# Covering a Hydrophobic Stripe on a WXG100 Protein

A long stripe of aromatic and aliphatic side chains, bordered by polar ones, poses a chemical problem. A binder has to cover the greasy surface closely without stranding polar groups away from water. That was the task on this target, a WXG100 family type VII secretion target from Eubacterium. Every structure and every effect on binding described here was computed, not measured.

Target: MAIGGNIGISSEVLQEKASQFGAKAEEFESLVGEMRNMVNSLEEGWAGNAFQSFVTQFEGLEPSFNATRDLIIQIQQALINAEASYTEFDQQMASAGR

Starting binder: DSLVKLLVKALKKLVKQFKKQFSKMGPSKKHKKLFIKMYVKIVKVVGELIKDLVPDDDKDEKKDVEKLVEKLIKELEKEIDQ

Modelled complex:
Amino acid sequence: MAIGGNIGISSEVLQEKASQFGAKAEEFESLVGEMRNMVNSLEEGWAGNAFQSFVTQFEGLEPSFNATRDLIIQIQQALINAEASYTEFDQQMASAGR
Amino acid sequence: DSLVKLLVKALKKLVKQFKKQFSKMGPSKKHKKLFIKMYVKIVKVVGELIKDLVPDDDKDEKKDVEKLVEKLIKELEKEIDQ
Repeated sequence: MAIGGNIGISSEVLQEKASQFGAKAEEFESLVGEMRNMVNSLEEGWAGNAFQSFVTQFEGLEPSFNATRDLIIQIQQALINAEASYTEFDQQMASAGR
Repeated sequence: DSLVKLLVKALKKLVKQFKKQFSKMGPSKKHKKLFIKMYVKIVKVVGELIKDLVPDDDKDEKKDVEKLVEKLIKELEKEIDQ
């Protein structure tokens, strides 16, 4: 299945890793969304200082969620770029003469 | 390599910020418990992302990530008892 060269990683393996990473990244986003929805649903049932403190505490977590999300996106792009670079390198080695 | 370190730092910060923000929680213990359980799931997902970035032949680093995740989950679960 791999080209008969000495390369231990194929484009198919890199594509699979990028896809698996993306699926887990979507799970992260979904879980954060579920937490946000739970906080919003509590707003309807409460009035008073306890609810406002809880909302404020959850809002304090949002920068951490956003920073993690941004990092995950950067890593996804890096995986995609690695696949493209690997494919180009492999083609160069083949054309350089076997 | 450096991507693994960045995501590990993000994971530690997620837990640190949770402990800081939720140490003053006012709502019911039931809702606090639900939040902590959901946060444990987030930590597990991020841990899996980190392990996926570690090369398969670097078993020591994969084990280190697993131990970190387990430690962080225990820290979150202690908040349920408080």

The binder had 82 residues and met the target with two helices and their connecting loop. Each variant was built on the best design so far, called the reference, and compared with it.

## 1. Q17Y/Q21Y/P27L/H31I

Against the target, the Q17Y/Q21Y/P27L/H31I variant was predicted to perform far worse than the reference. In the starting binder, Q17 and Q21 lay by target L61, P27 met target F54, and H31 met target L42 and W46. The variant could not be placed reliably, so no new contacts were available to explain the loss.

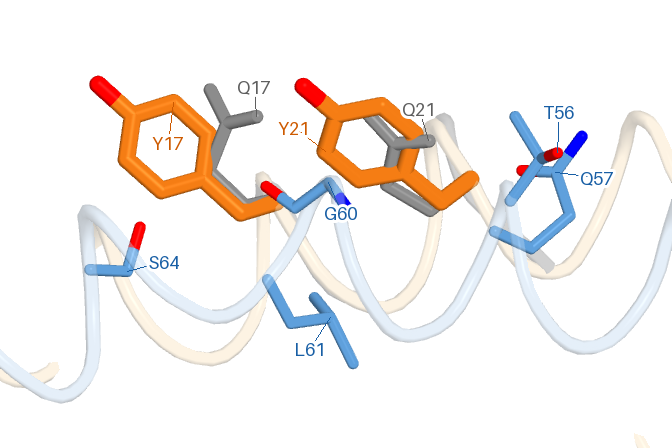
Q21Y and Q17Y laid onto the earlier pose near target Q57, G60, L61 and S64, with old side chains gray, new ones orange and target residues blue. The close-ups each come from a single predicted structure, whose polar contacts are dashed; the description keeps to bonds found in a majority of the models.

## 2. A10T/L14Y

With A10T/L14Y, binding was expected to decrease sharply. Binder A10 had grazed target T68 and L71, while L14 rested against target S64, F65 and T68. Both replacements added bulk and a hydroxyl, which may have crowded this stretch of the first helix, but the variant's position was too uncertain to tell.

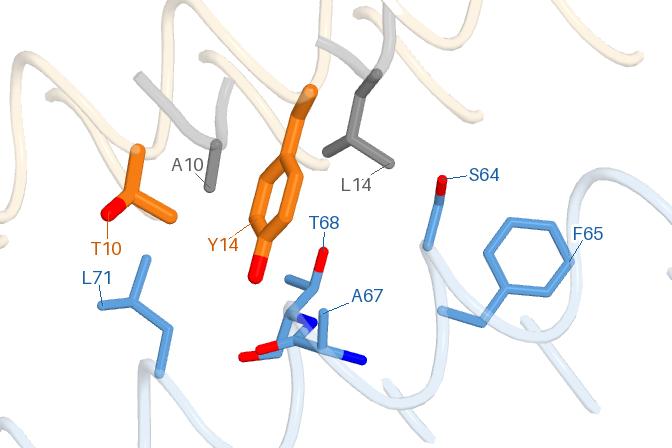
L14Y and A10T near target S64, F65, T68 and L71.

## 3. L7I/E48Q

Consider L7I/E48Q. Predicted affinity fell far below the reference, again without a trustworthy pose. The glutamine removed a negative charge that had sat near target E27, which would ordinarily seem helpful. The isoleucine moved a branch closer to the backbone where binder L7 had covered target L71 and I75. That altered shape was a plausible culprit, though unproven.

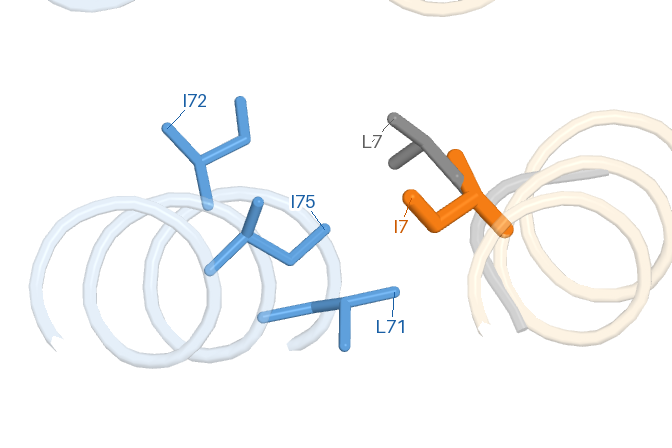
L7I laid onto the earlier pose beside target L71, I72 and I75.

## 4. Q17P/Q21F/P27M/M38L

The Q17P/Q21F/P27M/M38L variant was predicted to perform on par with the reference and was not kept. Binder Q21 had met target G60 and L61, whereas phenylalanine spread over target F54, Q57, F58 and L61. Binder P17 leaned on target L61, M27 added target W46, and L38 kept the methionine's partners. Proline strains a helix, so it may have offset the wider hydrophobic coverage.

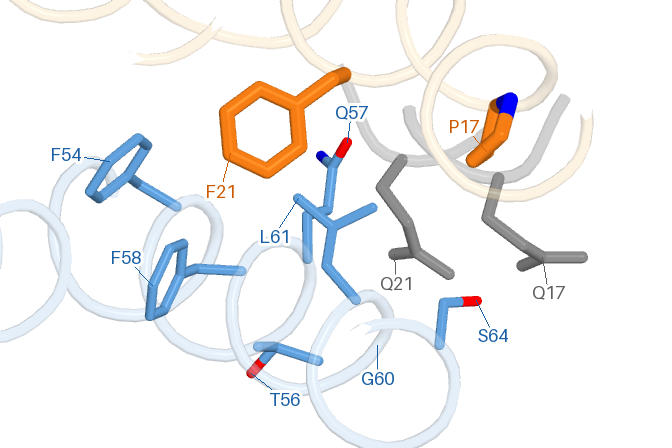
Q21F and Q17P near target F54, Q57, F58, L61 and S64.

## 5. L7M/F35Y

Once L7M/F35Y was introduced, binding was expected to decrease. Binder F35 had nestled among target M35, M38, V39, F54 and F58. Tyrosine hydrogen-bonded to the backbone of target F54 but lost target M35, V39 and F58, suggesting that its hydroxyl drew the ring out of a nonpolar pocket. Binder M7 kept the leucine's partners and added target I72.

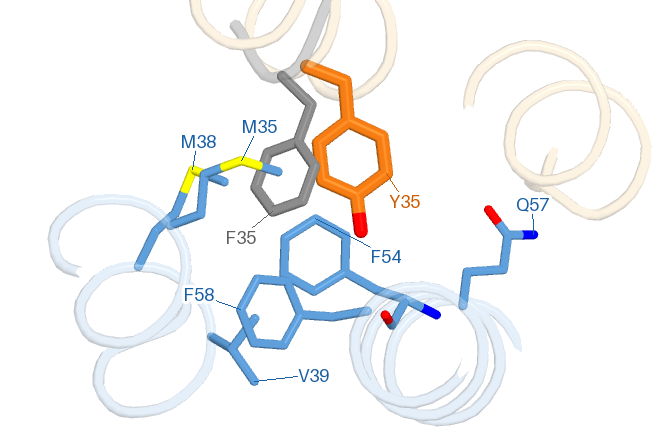
F35Y among target M35, M38, V39, F54 and F58.

## 6. A10I/Q17A/K41Y/D52E

A10I/Q17A/K41Y/D52E lowered predicted affinity greatly, and no dependable complex emerged. The changes removed binder Q17's light touch on the target, replaced K41 beside target L31, and lengthened D52, which had a backbone hydrogen bond to target K17. Both variants that enlarged binder A10 had now failed, hinting at limited room, although other changes accompanied it each time.

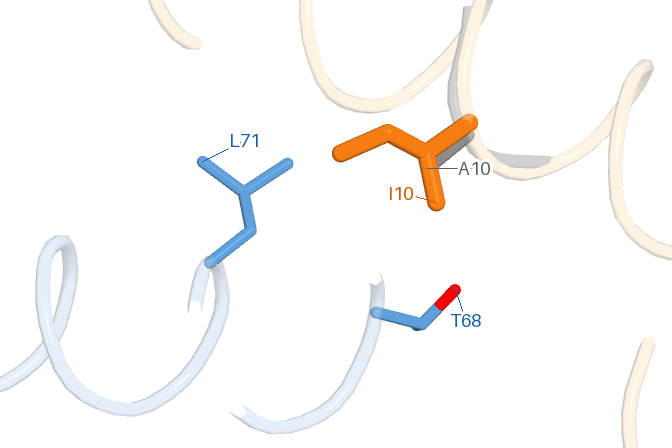
A10I laid onto the earlier pose next to target T68 and L71.

## 7. L6D/L7N/K24H/Y39F

Against the target, L6D/L7N/K24H/Y39F was predicted to do worse than the reference. Binder D6 lost target L71, and N7 held that residue but lost target I75, as did the neighboring binder L3. Binder H24 found no lasting partner, and F39 gave up target M35. The simplest reading was that polar side chains made a poor cover for the target's aliphatic patch.

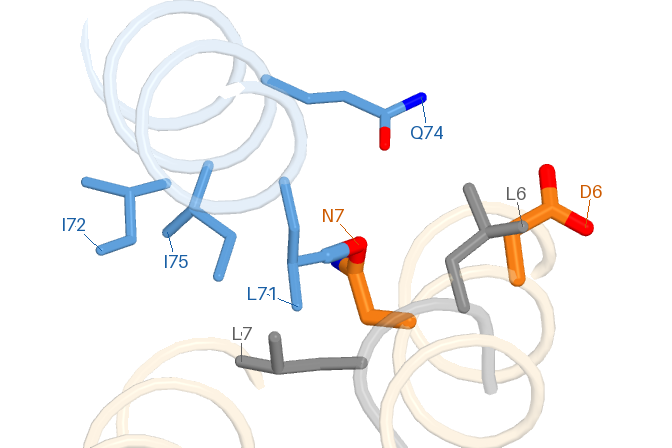
L7N and L6D near target L71, I72 and I75.

## 8. L3P/M25A

With L3P/M25A, binding was expected to increase, and this variant became the reference. Binder P3 retained the leucine's contact with target I75, near the start of the helix, where proline is easily accommodated. In the loop, A25 gave up the methionine's contact with target F54, while binder F22 gained target Q57. The contacts did not clearly explain the improvement.

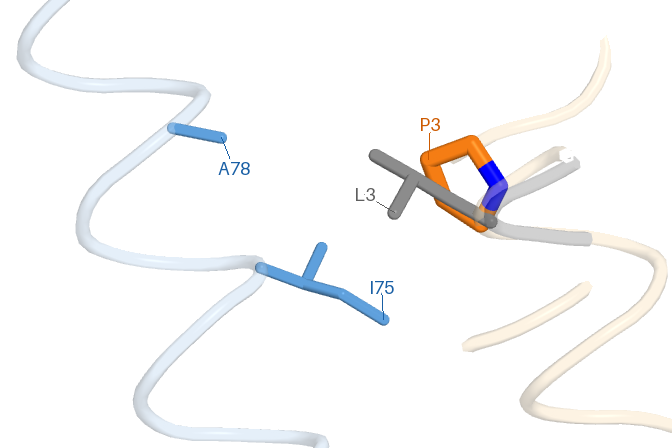
L3P beside target I75 and A78.

## 9. I42M/D52S

Consider I42M/D52S. Predicted affinity rose, and both changes were carried forward. Binder M42 kept the isoleucine's contacts with target F28, L31 and M35 and extended to target F65, as a longer, flexible chain might when filling a hydrophobic recess. Binder D52 had by then formed a salt bridge with target K24, whereas serine made a backbone hydrogen bond to target K17. Better filling may have outweighed the lost ion pair, but neither change was tested alone.

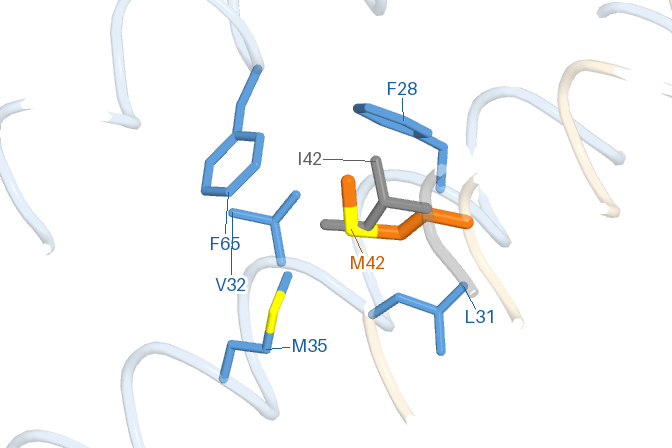
I42M among target F28, L31, V32, M35 and F65.

## 10. L6A/A25S

The L6A/A25S variant was predicted to match the reference, which stayed in place. Alanine at binder position 6 still reached target L71, and serine at 25 brushed target Q57 just as alanine had. A full leucine therefore seemed unnecessary at position 6.

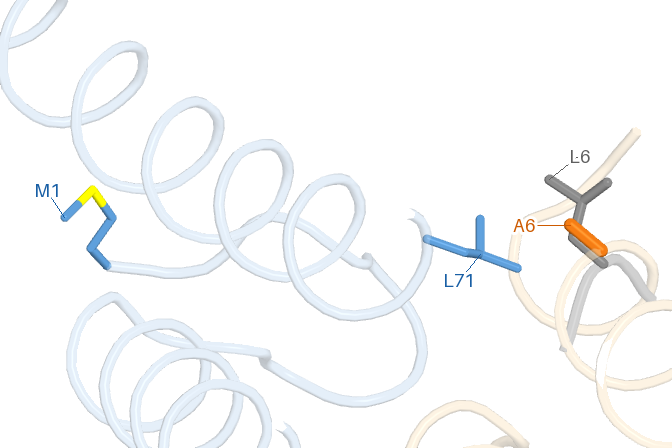
L6A near target M1 and L71.

## 11. L14I/S52N

Once L14I/S52N was made, binding was expected to weaken. Binder I14 kept target F28 and T68 but lost target S64 and F65, and nearby binder Q17 and Q21 also shed contacts. Binder N52 added contacts with target K17 and F21 and a hydrogen bond to target Q20. Those gains at the edge apparently could not repay a poorer fit in the middle.

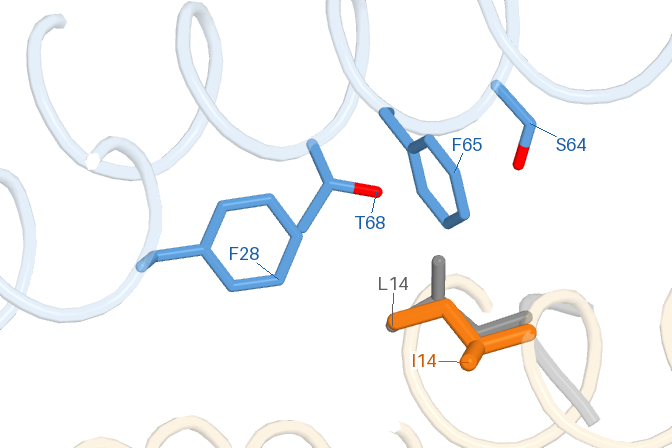
L14I among target F28, S64, F65 and T68.

## 12. Q21F/L34E/M38L/Y39S

Q21F/L34E/M38L/Y39S raised predicted affinity and became the reference. Binder F21 traded a backbone hydrogen bond with target Q57 for broad contact with target F54, Q57, F58 and L61. Binder E34 and L38 kept their predecessors' partners. Shrinking binder Y39 to serine largely vacated target M35 and F65, and binder F18 gained both, perhaps by using the freed space.

Q21F and M38L had also appeared in variant 4 without a net gain, so their value may have depended on the changes around them.

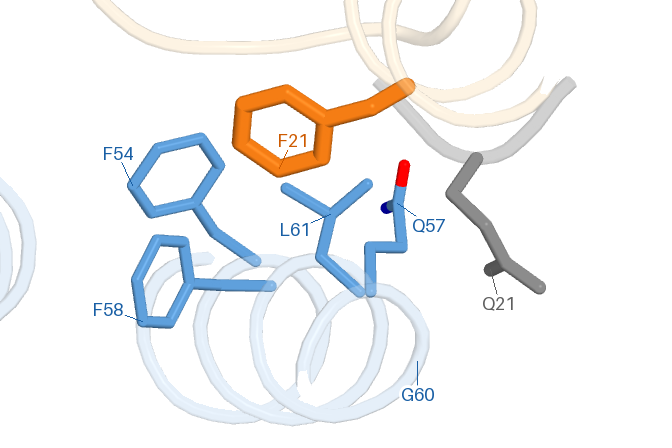
Q21F against target F54, Q57, F58 and L61.

## 13. F21Y/V45Y

Against the target, F21Y/V45Y was predicted to fare far worse than the reference. Binder Y21 kept the phenylalanine's partners and hydrogen-bonded to the backbone of target F54. Binder Y45 exchanged target K24 for L31, while binder L49 lost target Q20. These modest shifts did not account for so large a drop. Burying a hydroxyl or crowding the second helix could have contributed.

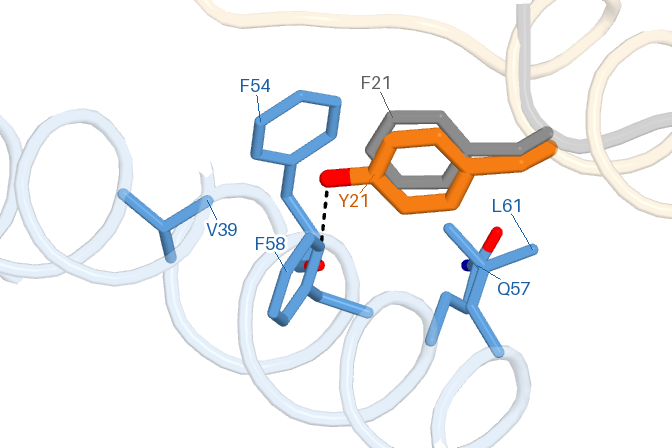
F21Y near target V39, F54, Q57, F58 and L61.

## 14. L6E/L7N/P27S/L49I

With L6E/L7N/P27S/L49I, binding was expected to fall steeply. Binder E6 and N7 only skimmed the target's L71 and I75 patch, and binder P3 lost target I75. In the loop, S27 lost target L42 and W46, while binder I49 lost target Q20. Hydrophobic cover thinned at both ends of the interface, a likely reason for the decline.

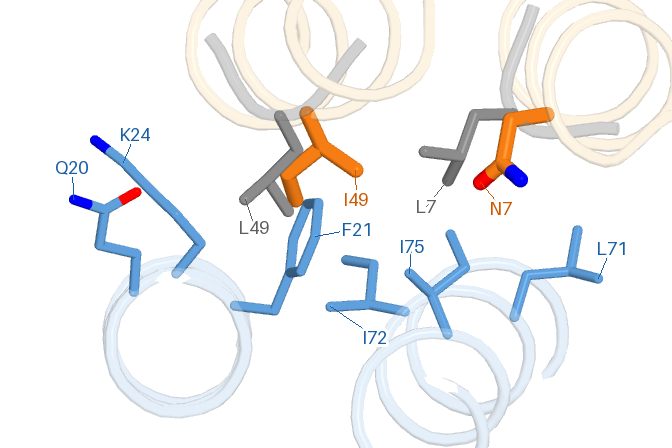
L49I and L7N near target F21, K24, L71, I72 and I75.

## 15. F35L/L53I

Consider F35L/L53I. Predicted affinity was neither raised nor lowered, and the reference stood. Binder L35 held target M38 and V39 while releasing target L42 and F54, and I53 still met target F21. Set beside the tyrosine in variant 5, this suggested that nonpolar character mattered more than an aromatic ring at position 35.

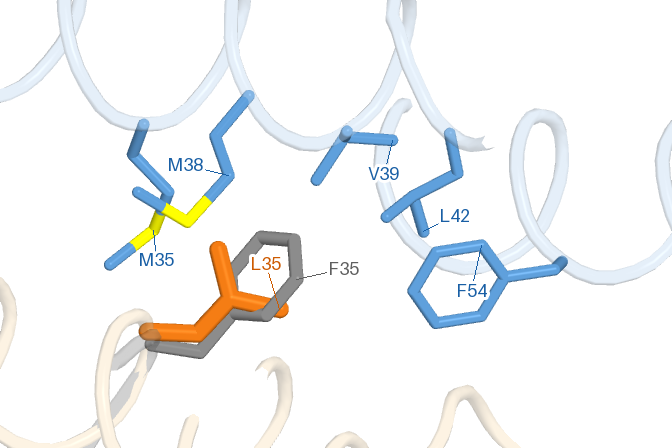
F35L near target M38, V39, L42 and F54.

## 16. S39I/V45R

The S39I/V45R variant was predicted to perform worse than the reference. Binder R45 kept the valine's partners and formed a salt bridge with target E27, but exposed ion pairs often contribute little, and target K24 was also close. Binder I39 pressed more firmly on target M35 than serine had, and binder F35 shifted its contacts. Added bulk at either position may have disturbed the fit.

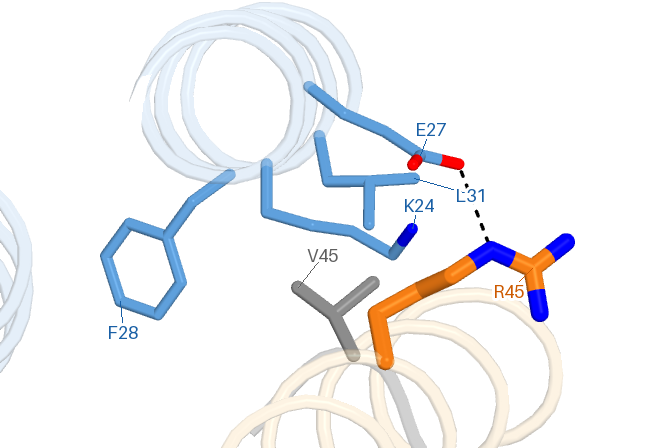
V45R near target K24, E27, F28 and L31.

## 17. F21L/E48F

Once F21L/E48F was introduced, binding was expected to stay level, and the variant was not adopted. Binder L21 kept target F54, Q57 and F58 but lost L61, which binder Q17 picked up. Binder F48 lay against target Q20 and K24, where glutamate had made only glancing contact with Q20. Either both changes were tolerated or their effects cancelled.

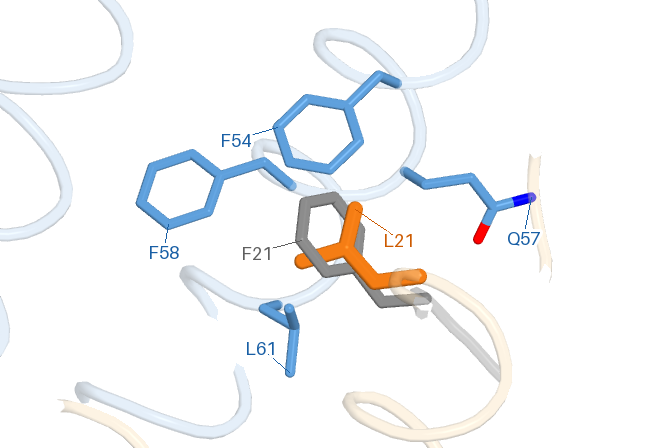
F21L beside target F54, Q57, F58 and L61.

## What this target wants from a binder

The best design was variant 12, which carried L3P/Q21F/M25A/L34E/M38L/Y39S/I42M/D52S. It was predicted to bind far better than the starting binder, with a confidently modelled interface.

Final binder: DSPVKLLVKALKKLVKQFKKFFSKAGPSKKHKKEFIKLSVKMVKVVGELIKSLVPDDDKDEKKDVEKLVEKLIKELEKEIDQ

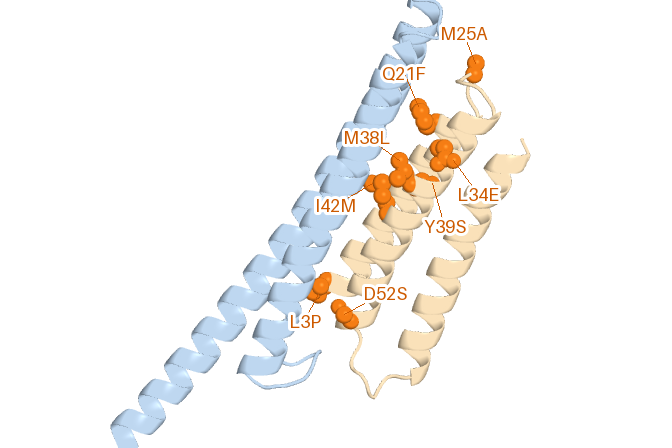
The final complex, with the target pale blue, the binder pale orange and side chains that differ from the start as orange spheres.

The predictions favored continuous, well-fitted hydrophobic cover, although changes always came in groups and preferences at single positions remain inferences. On the binder's first helix, that meant leucine at 7 over target F21, L71 and I75, and leucine at 14 against target F28 and F65. Every variant replacing either leucine did worse, even with isoleucine. Binder F18 covered target M35, L61 and F65, and phenylalanine or leucine at 21 covered target F54 and F58.

In the binder's loop, P27 met target L42, W46 and F54. On its second helix, the predictions favored phenylalanine or leucine at 35 by target M38 and V39, and methionine at 42 reaching between target F28 and F65. Binder L38 lay over target M35 and M38, V46 met target F28, and L49 met target F21 and I72. Small residues at binder positions 10, 25, 39, 45 and 52 accompanied the best result.

The predictions argued against polar replacements for binder L6 and L7, tyrosine at 14, 21 or 35, and added bulk at 10 or 45. Several variants gained a hydrogen bond or salt bridge and still did worse, so on this target the models appeared to reward nonpolar fit more than extra polar contacts.